# Fitting a nanobody to the helical face of RsbW

A methionine flanked by charged side chains marks a largely helical surface of the serine-protein kinase RsbW, offering a binder nonpolar contact and ion pairs side by side. A nanobody against this surface was varied, each mutant being built on the best design so far, the incumbent. Every structure and outcome here was computed, with no measurement behind it.

Target sequence: MNDFLSLSFPRKKDYIPVARLTTSYLASLKNLDLDTIEDLRMIVTEACNLSYFLQEDQGDISLKISLGKEEITFAISCPYPEKIKEDDGSLMSESIIRSLADDLDYRDSTMLIFKSIYTDQ

Starting nanobody: QVQLVESGGGLVQAGGSLRLSCAASGAPDLLEYMTWFRQAPGKEREFVAAVFLDVFLTTYLPSVKGRFTISRDNAKNTVYLQMSSLKPEDTAVYYCGGVAQPGDYTVPYKVYWGQGTQVTVSS

The predicted pose of the binder on its target:
């Protein structure tokens, strides 16, 4: 089942908990275990942090969470991914995401994060 | 200026245990979360574990889940890493990190690092 939910919110840290709560709810629909849900909550938190600091202070944050059969994908605004190397906090956030997720790509002004939710049959 | 001081590293045999401590001083109330990273010779720093100070959220590098436990003592502004079932592959300098968000995203993150504590796991 390929479901998705899109969020748009201001560049304020007050809205990061909404992204976490939404992620937790969507993960519960897939009956994921607690450890995986905590990893996903950390991933979306650090993705929001990167989107806030890496990208010019313009407009709202756009976050799309997609639920596939065997993966969860986060897509979040990131028009200037090259700025990650310029900041220790951004490097820390990216390192945390790469440690917890299966893949992290940047394309089309978007940060794409992939996390497998099933093992091979 | 936030200072982070690690302690508790040392030499231990495989299968053994160590408890690392990271004490925060200065302005620790600004920290959103504290973390442990590690760096083995010739490798990049690698995330190990994190704990948020305001919410109940902890997370771990997959290869240490079930062996390492991160915890906090807010009265002492201290974070611990309890390491069990240690393997030679866990040999590294362990760094405590702290991330402060000033609440205004027009101001960059502040990241604070300790000096590191050596953990050596022998066969």

Numbering is sequential along each chain and follows no antibody scheme. In the starting model, the binder's CDR2 loop covered target Met42, while CDR1, CDR3 and framework residues surrounded target Met92.

## 1. L57T

Predicted binding with L57T held about level, and the incumbent stayed. In CDR2, Leu57 had touched target Glu38 and Met42, whereas the smaller threonine reached only Glu38. The leucine's contact with the methionine therefore seemed dispensable.

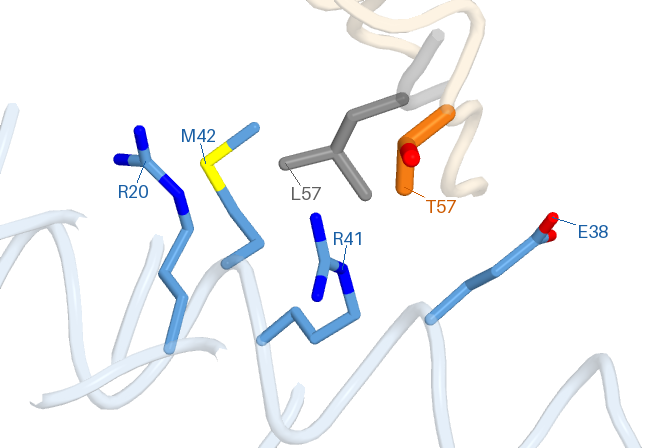
L57T, with the old side chain in gray, the new one in orange, and target Arg20, Glu38, Arg41 and Met42 in blue. Dashes in these pictures mark polar contacts in a single prediction; a bond that most other predictions lack is treated as absent in the text.

## 2. T59F

The modelled interface with T59F was far worse than the incumbent's. This CDR2 position kept target Met42 and added Glu38, but binder Tyr33 lost packing against target Glu46 and Ile96. The bulky ring may have disturbed the fit nearby.

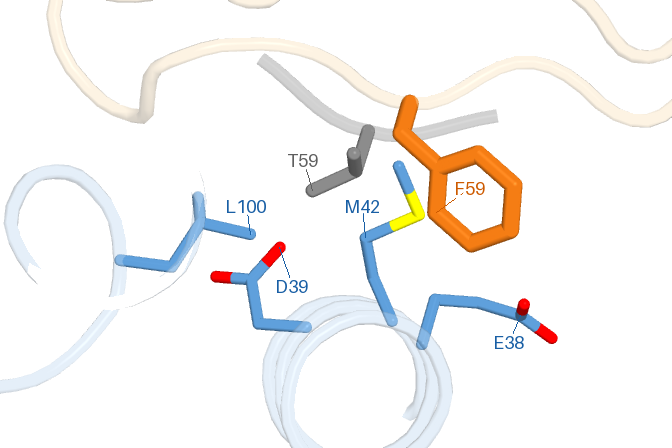
T59F beside target Glu38, Asp39, Met42 and Leu100.

## 3. Y33W, T106E, Y109S

The predicted effect of Y33W, T106E and Y109S on binding was strongly negative. In CDR1, Trp33 lacked the tyrosine's hydrogen bond to target Glu46 and its contacts with Met92 and Ile96. In CDR3, Ser109 kept target Phe53 but lost Asn49 and Gly89, while position 106 made no steady contact either way. Lost nonpolar contact was a plausible cause.

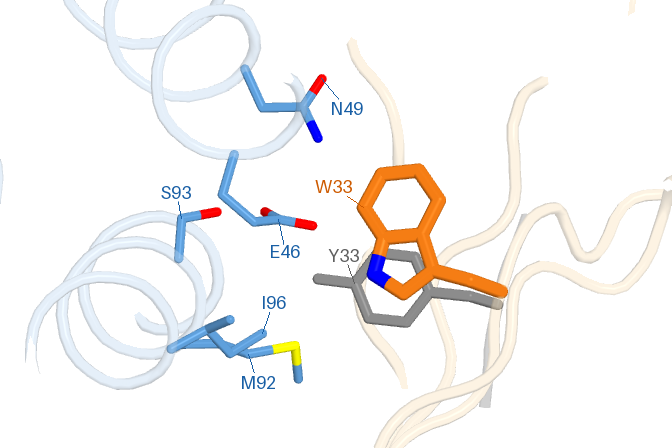
Y33W among target Glu46, Met92 and Ile96.

## 4. Y33M, Y105R, Y109L

Introducing Y33M, Y105R and Y109L gave looser predicted binding. Binder Met33 only grazed the tyrosine's former partners and lacked its hydrogen bond. In CDR3, Arg105 gave up target Lys13, and Leu109 lost target Asn49. The cost could not be assigned to one substitution.

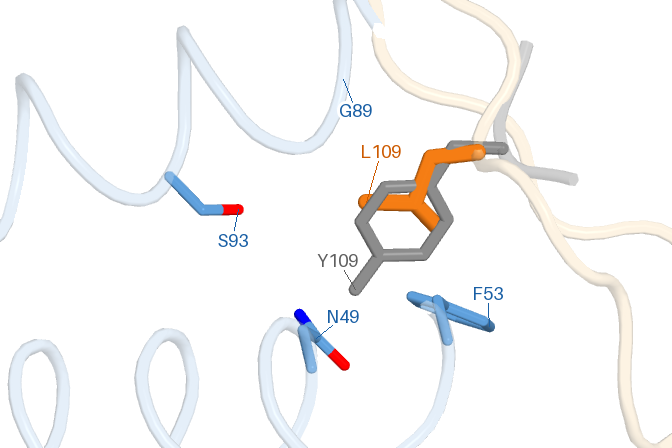
Y109L near target Asn49, Phe53 and Gly89.

## 5. F52Y, Y105R, V111I

Binding with F52Y, Y105R and V111I was predicted to worsen. The new CDR2 tyrosine added hydrogen bonds to target Glu46 and Asn49, and Ile111 in CDR3 added contact with target Asp88 and Gly89. Binder Arg105 traded target Lys13 for target Tyr52. These contacts, mostly gains, did not explain the decline.

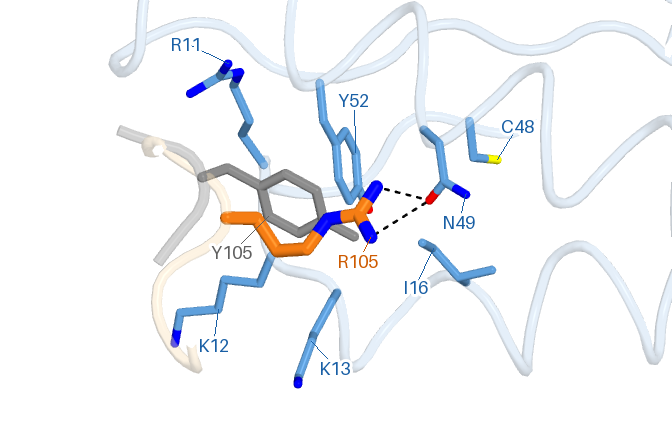
Y105R with target Arg11, Lys13 and Tyr52.

## 6. V55D

The modelled interface with V55D was better, and this mutant became the incumbent. Val55 in CDR2 had no steady partner, whereas aspartate formed a salt bridge with target Arg41. Since the substitution came alone, the gain was its own, probably through pairing an acid with a nearby positive charge.

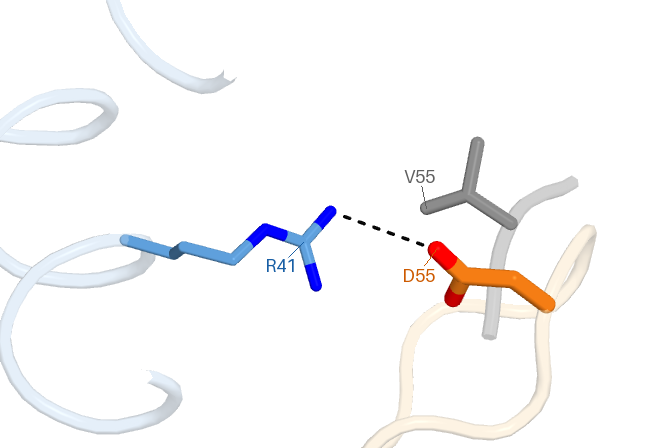
V55D beside target Arg41.

## 7. P28V, D104P, Y105R

The computed effect of P28V, D104P and Y105R on binding was negative. In the new incumbent, binder Tyr105 lay against target Arg11, Lys12, Lys13, Ile16 and Tyr52 and hydrogen-bonded to Asn49. Arginine merely brushed Lys13, perhaps discouraged by so basic a neighborhood. Binder positions 28 (CDR1) and 104 (CDR3) made little or no contact before or after.

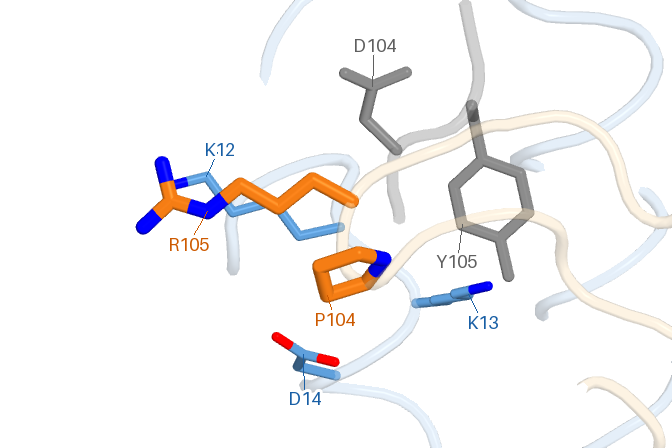
Y105R and D104P near target Lys12, Lys13 and Asp14, with the old binder laid onto the new pose.

## 8. Y33M, G103S, Y105R

With Y33M, G103S and Y105R introduced, modelled binding loosened. Binder Arg105 found a salt bridge to target Asp14 but surrendered the tyrosine's broad packing, apparently a poor exchange. Binder Met33 kept target Met42 and lost Glu46, and Ser103 in CDR3 had no steady partner.

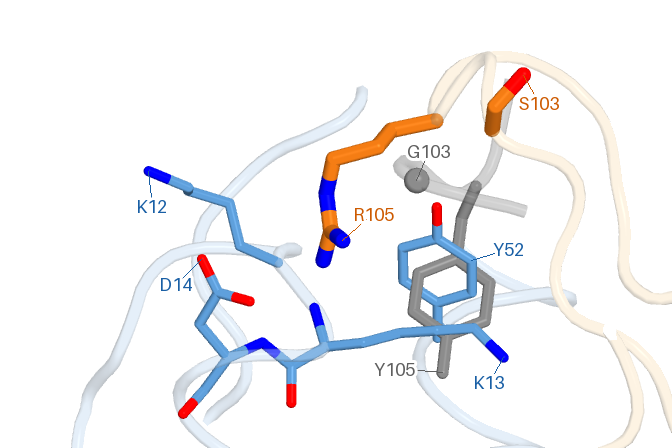
Y105R and G103S near target Lys13, Asp14 and Tyr52, with the old binder overlaid on the new pose.

## 9. F52L, L57T, Y109L

Predicted binding with F52L, L57T and Y109L improved, and all three were carried forward. Binder Leu52 kept the phenylalanine's contacts with target Arg20 and Met42, and Thr57 added a hydrogen bond to target Arg41. Nearby, binder Asp54 paired with Arg20, and the backbone of binder Thr58 bonded to target Glu38.

Smaller side chains may have let CDR2 settle into this polar network. The gain came even though binder Leu109 lacked the tyrosine's hydrogen bonds and its contact with target Phe53.

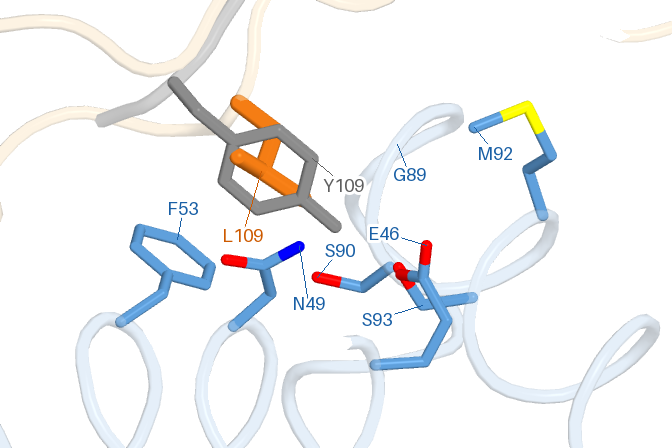
Y109L among target Asn49, Phe53, Gly89 and Ser93.

## 10. L52Y, T57K, T58H

The computed interface with L52Y, T57K and T58H fell far below the incumbent's. Binder Tyr52 hydrogen-bonded to target Thr45, and Lys57 paired with target Glu38. However, the CDR2 links from positions 54, 57 and 58 to target Arg20, Arg41 and Glu38 all disappeared, and they seemed to have mattered more.

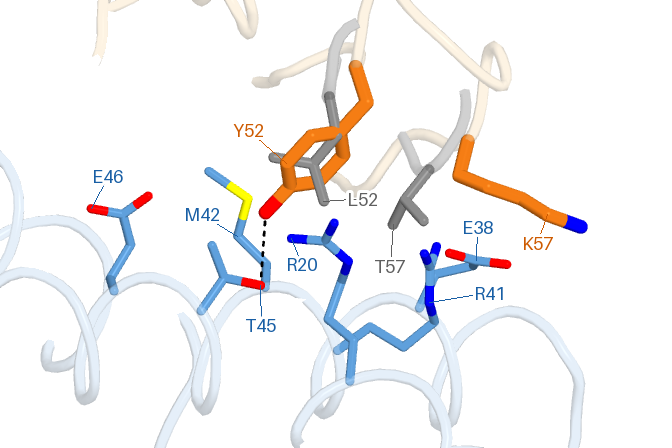
L52Y and T57K with target Arg20, Glu38, Arg41 and Thr45.

## 11. T57Y, Q101D, L109H

The expected effect of T57Y, Q101D and L109H on binding was sharply negative. Binder Tyr57 still touched target Arg41 but made no hydrogen bond to it. In CDR3, Asp101 lost the glutamine's bond to target Asn49, and His109 lost target Gly89. The bonds from binder Asp54 and Thr58 also broke, possibly because the larger ring displaced CDR2.

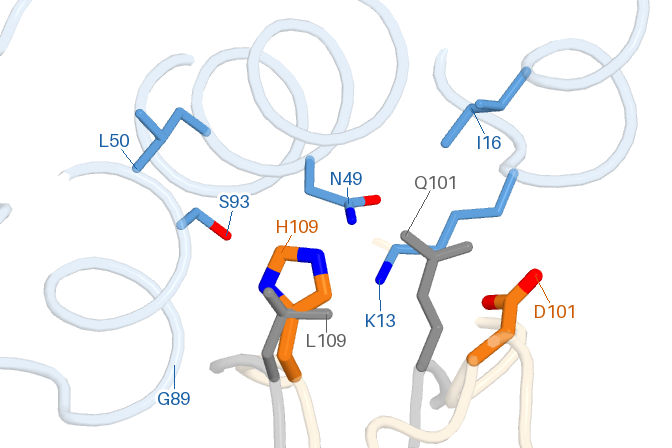
L109H and Q101D near target Lys13, Asn49 and Gly89.

## 12. Y33F, A50W, V107I

Introducing Y33F, A50W and V107I weakened predicted binding. Without a hydroxyl, binder Phe33 lost the hydrogen bond to target Glu46. Trp50 in CDR2 supplied one instead and covered target Met42 and Thr45, but binder Leu52 lost Met42 and Thr58 lost its backbone bond, suggesting crowding. Ile107 in CDR3 only skimmed the target.

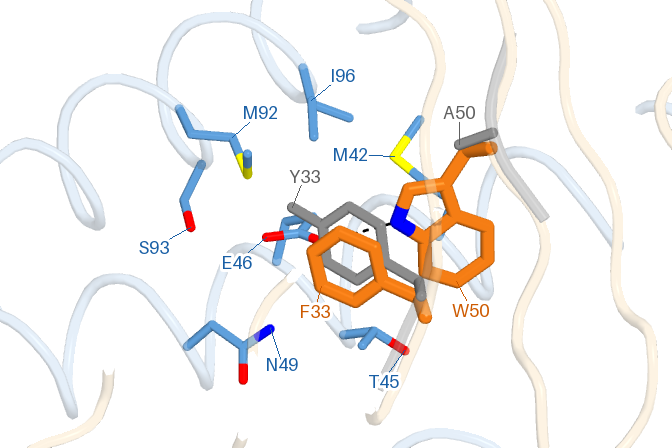
Y33F and A50W among target Met42, Thr45, Glu46 and Met92.

## 13. D54F, T57P, Y105G

Modelled binding with D54F, T57P and Y105G worsened greatly. Phenylalanine could not pair with target Arg20, proline lacked the hydroxyl suited to target Arg41, and glycine left no ring to rest against target Arg11, Lys12, Lys13 and Tyr52. Any of these losses could have contributed.

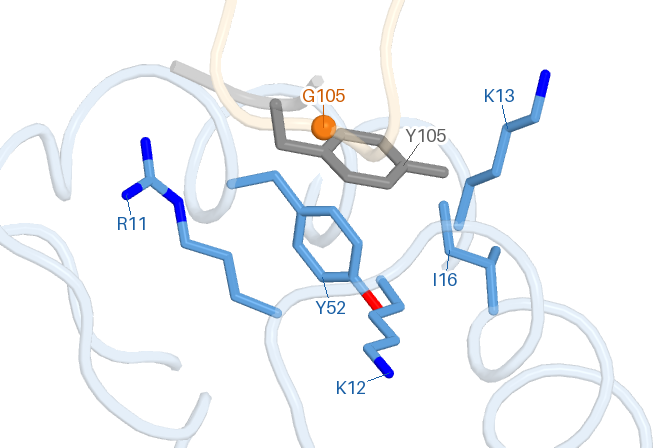
Y105G beside target Arg11, Lys12, Lys13 and Tyr52.

## 14. Y33M, V99A, V107P

The predicted interface with Y33M, V99A and V107P surpassed the incumbent's, and all three were kept. Binder Met33 retained target Glu46, Met92 and Ile96 without the tyrosine's hydrogen bond. In CDR3, Ala99 let go of Met92, while Pro107 settled against target Tyr52 and perhaps stiffened the loop. Y33M had appeared in two poorer mutants, so its value may have depended on the substitutions around it.

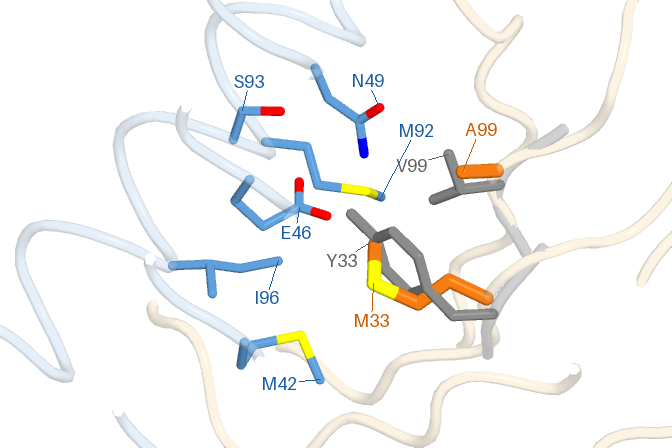
Y33M and V99A with target Glu46, Met92 and Ile96.

## 15. D54E, T59M, L109T

The computed effect of D54E, T59M and L109T on binding was strongly negative. Binder Glu54 kept the charge yet lost the salt bridge to target Arg20, suggesting that side-chain length mattered. Binder Met59 held target Met42 and Leu100 but lost Glu38, and position 109 went from faint contact to none that lasted.

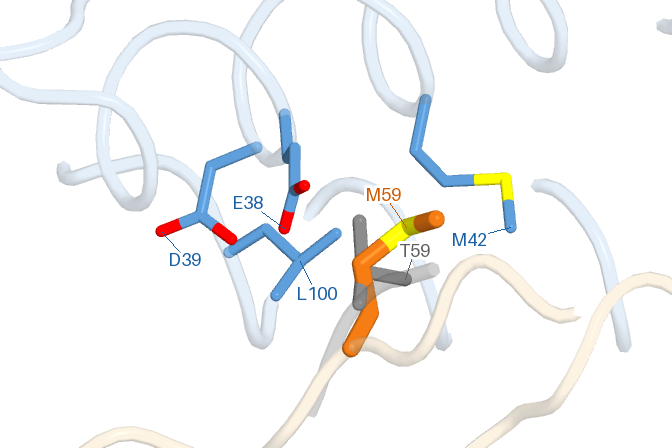
T59M near target Glu38, Met42 and Leu100.

## 16. E32D, T35Y, Q101W

Introducing E32D, T35Y and Q101W left predicted binding about steady, and the incumbent stayed. In CDR1, Asp32 preserved the salt bridge to target Lys13, and Tyr35 made firmer contact with target Met92. Binder Trp101 added target Asn49. These gains may have been offset as binder Pro107 and Pro108 left target Tyr52.

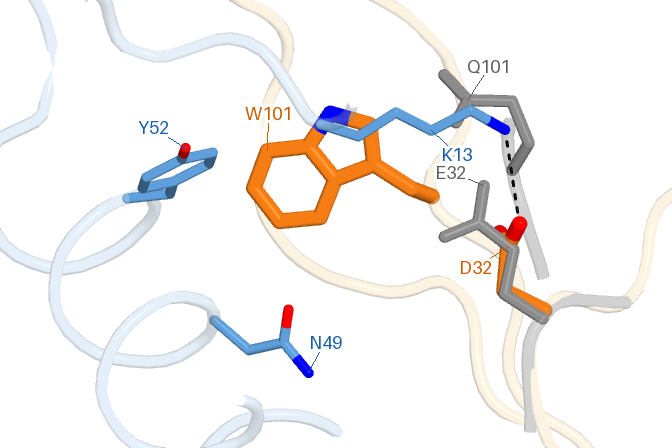
Q101W and E32D beside target Lys13, Asn49 and Tyr52.

## 17. E32W, T57I, T59D

Binding with E32W, T57I and T59D was predicted to worsen greatly, and the pose shifted. Binder Trp32 forfeited the salt bridge to target Lys13, Ile57 the hydrogen bond to target Arg41, and Asp54 its pairing with target Arg20. Binder Asp59 placed a negative charge beside target Glu38 and Asp39, where repulsion was likely.

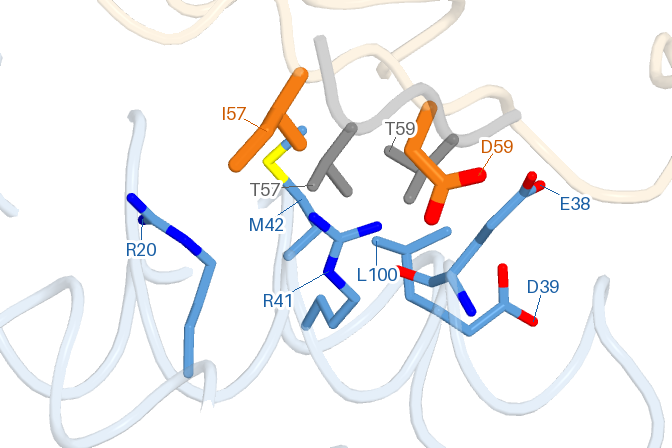
T59D and T57I among target Arg20, Glu38, Asp39 and Arg41.

## The resulting design

Mutant 14 was the best overall, with predicted binding far better than at the start. It carried Y33M, F52L, V55D, L57T, V99A, V107P and Y109L.

Final sequence: QVQLVESGGGLVQAGGSLRLSCAASGAPDLLEMMTWFRQAPGKEREFVAAVLLDDFTTTYLPSVKGRFTISRDNAKNTVYLQMSSLKPEDTAVYYCGGAAQPGDYTPPLKVYWGQGTQVTVSS

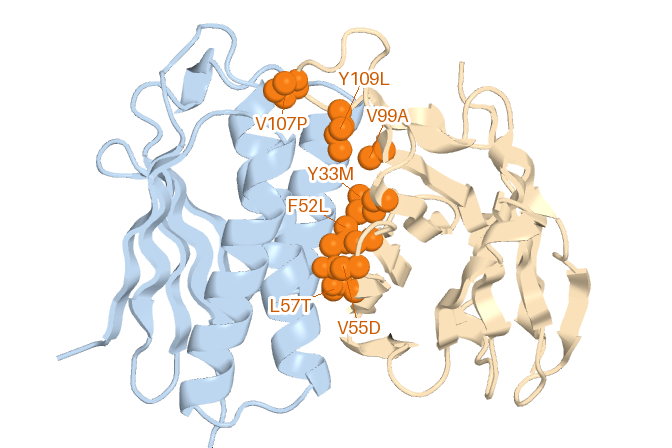
The whole final complex, with the target in pale blue, the binder in pale orange and the side chains changed from the start as orange spheres.

## What the target wants

The predictions favored a compact, partly acidic CDR2. Binder Asp54 and Asp55 met target Arg20 and Arg41, Thr57 and the Thr58 backbone supplied hydrogen bonds, and Ala50, Leu52 and Thr59 covered target Met42. Among the gains, only that of Asp55 was isolated.

Target Met92 and Ile96 were best served by nonpolar partners, with binder Met33, Phe37, Phe47, Val111 and Trp113 covering that patch. Binder Glu32 paired with target Lys13, and Pro107 and Pro108 rested against target Tyr52.

The predictions disfavored phenylalanine at binder position 59. On the weaker evidence of combined substitutions, they also argued against an acid there, against added bulk at binder positions 50, 52 and 57, and against replacing binder Tyr105 with arginine or glycine. Once the salt bridge from binder Asp54 to target Arg20 had formed, every mutant that lost it was predicted to bind far worse.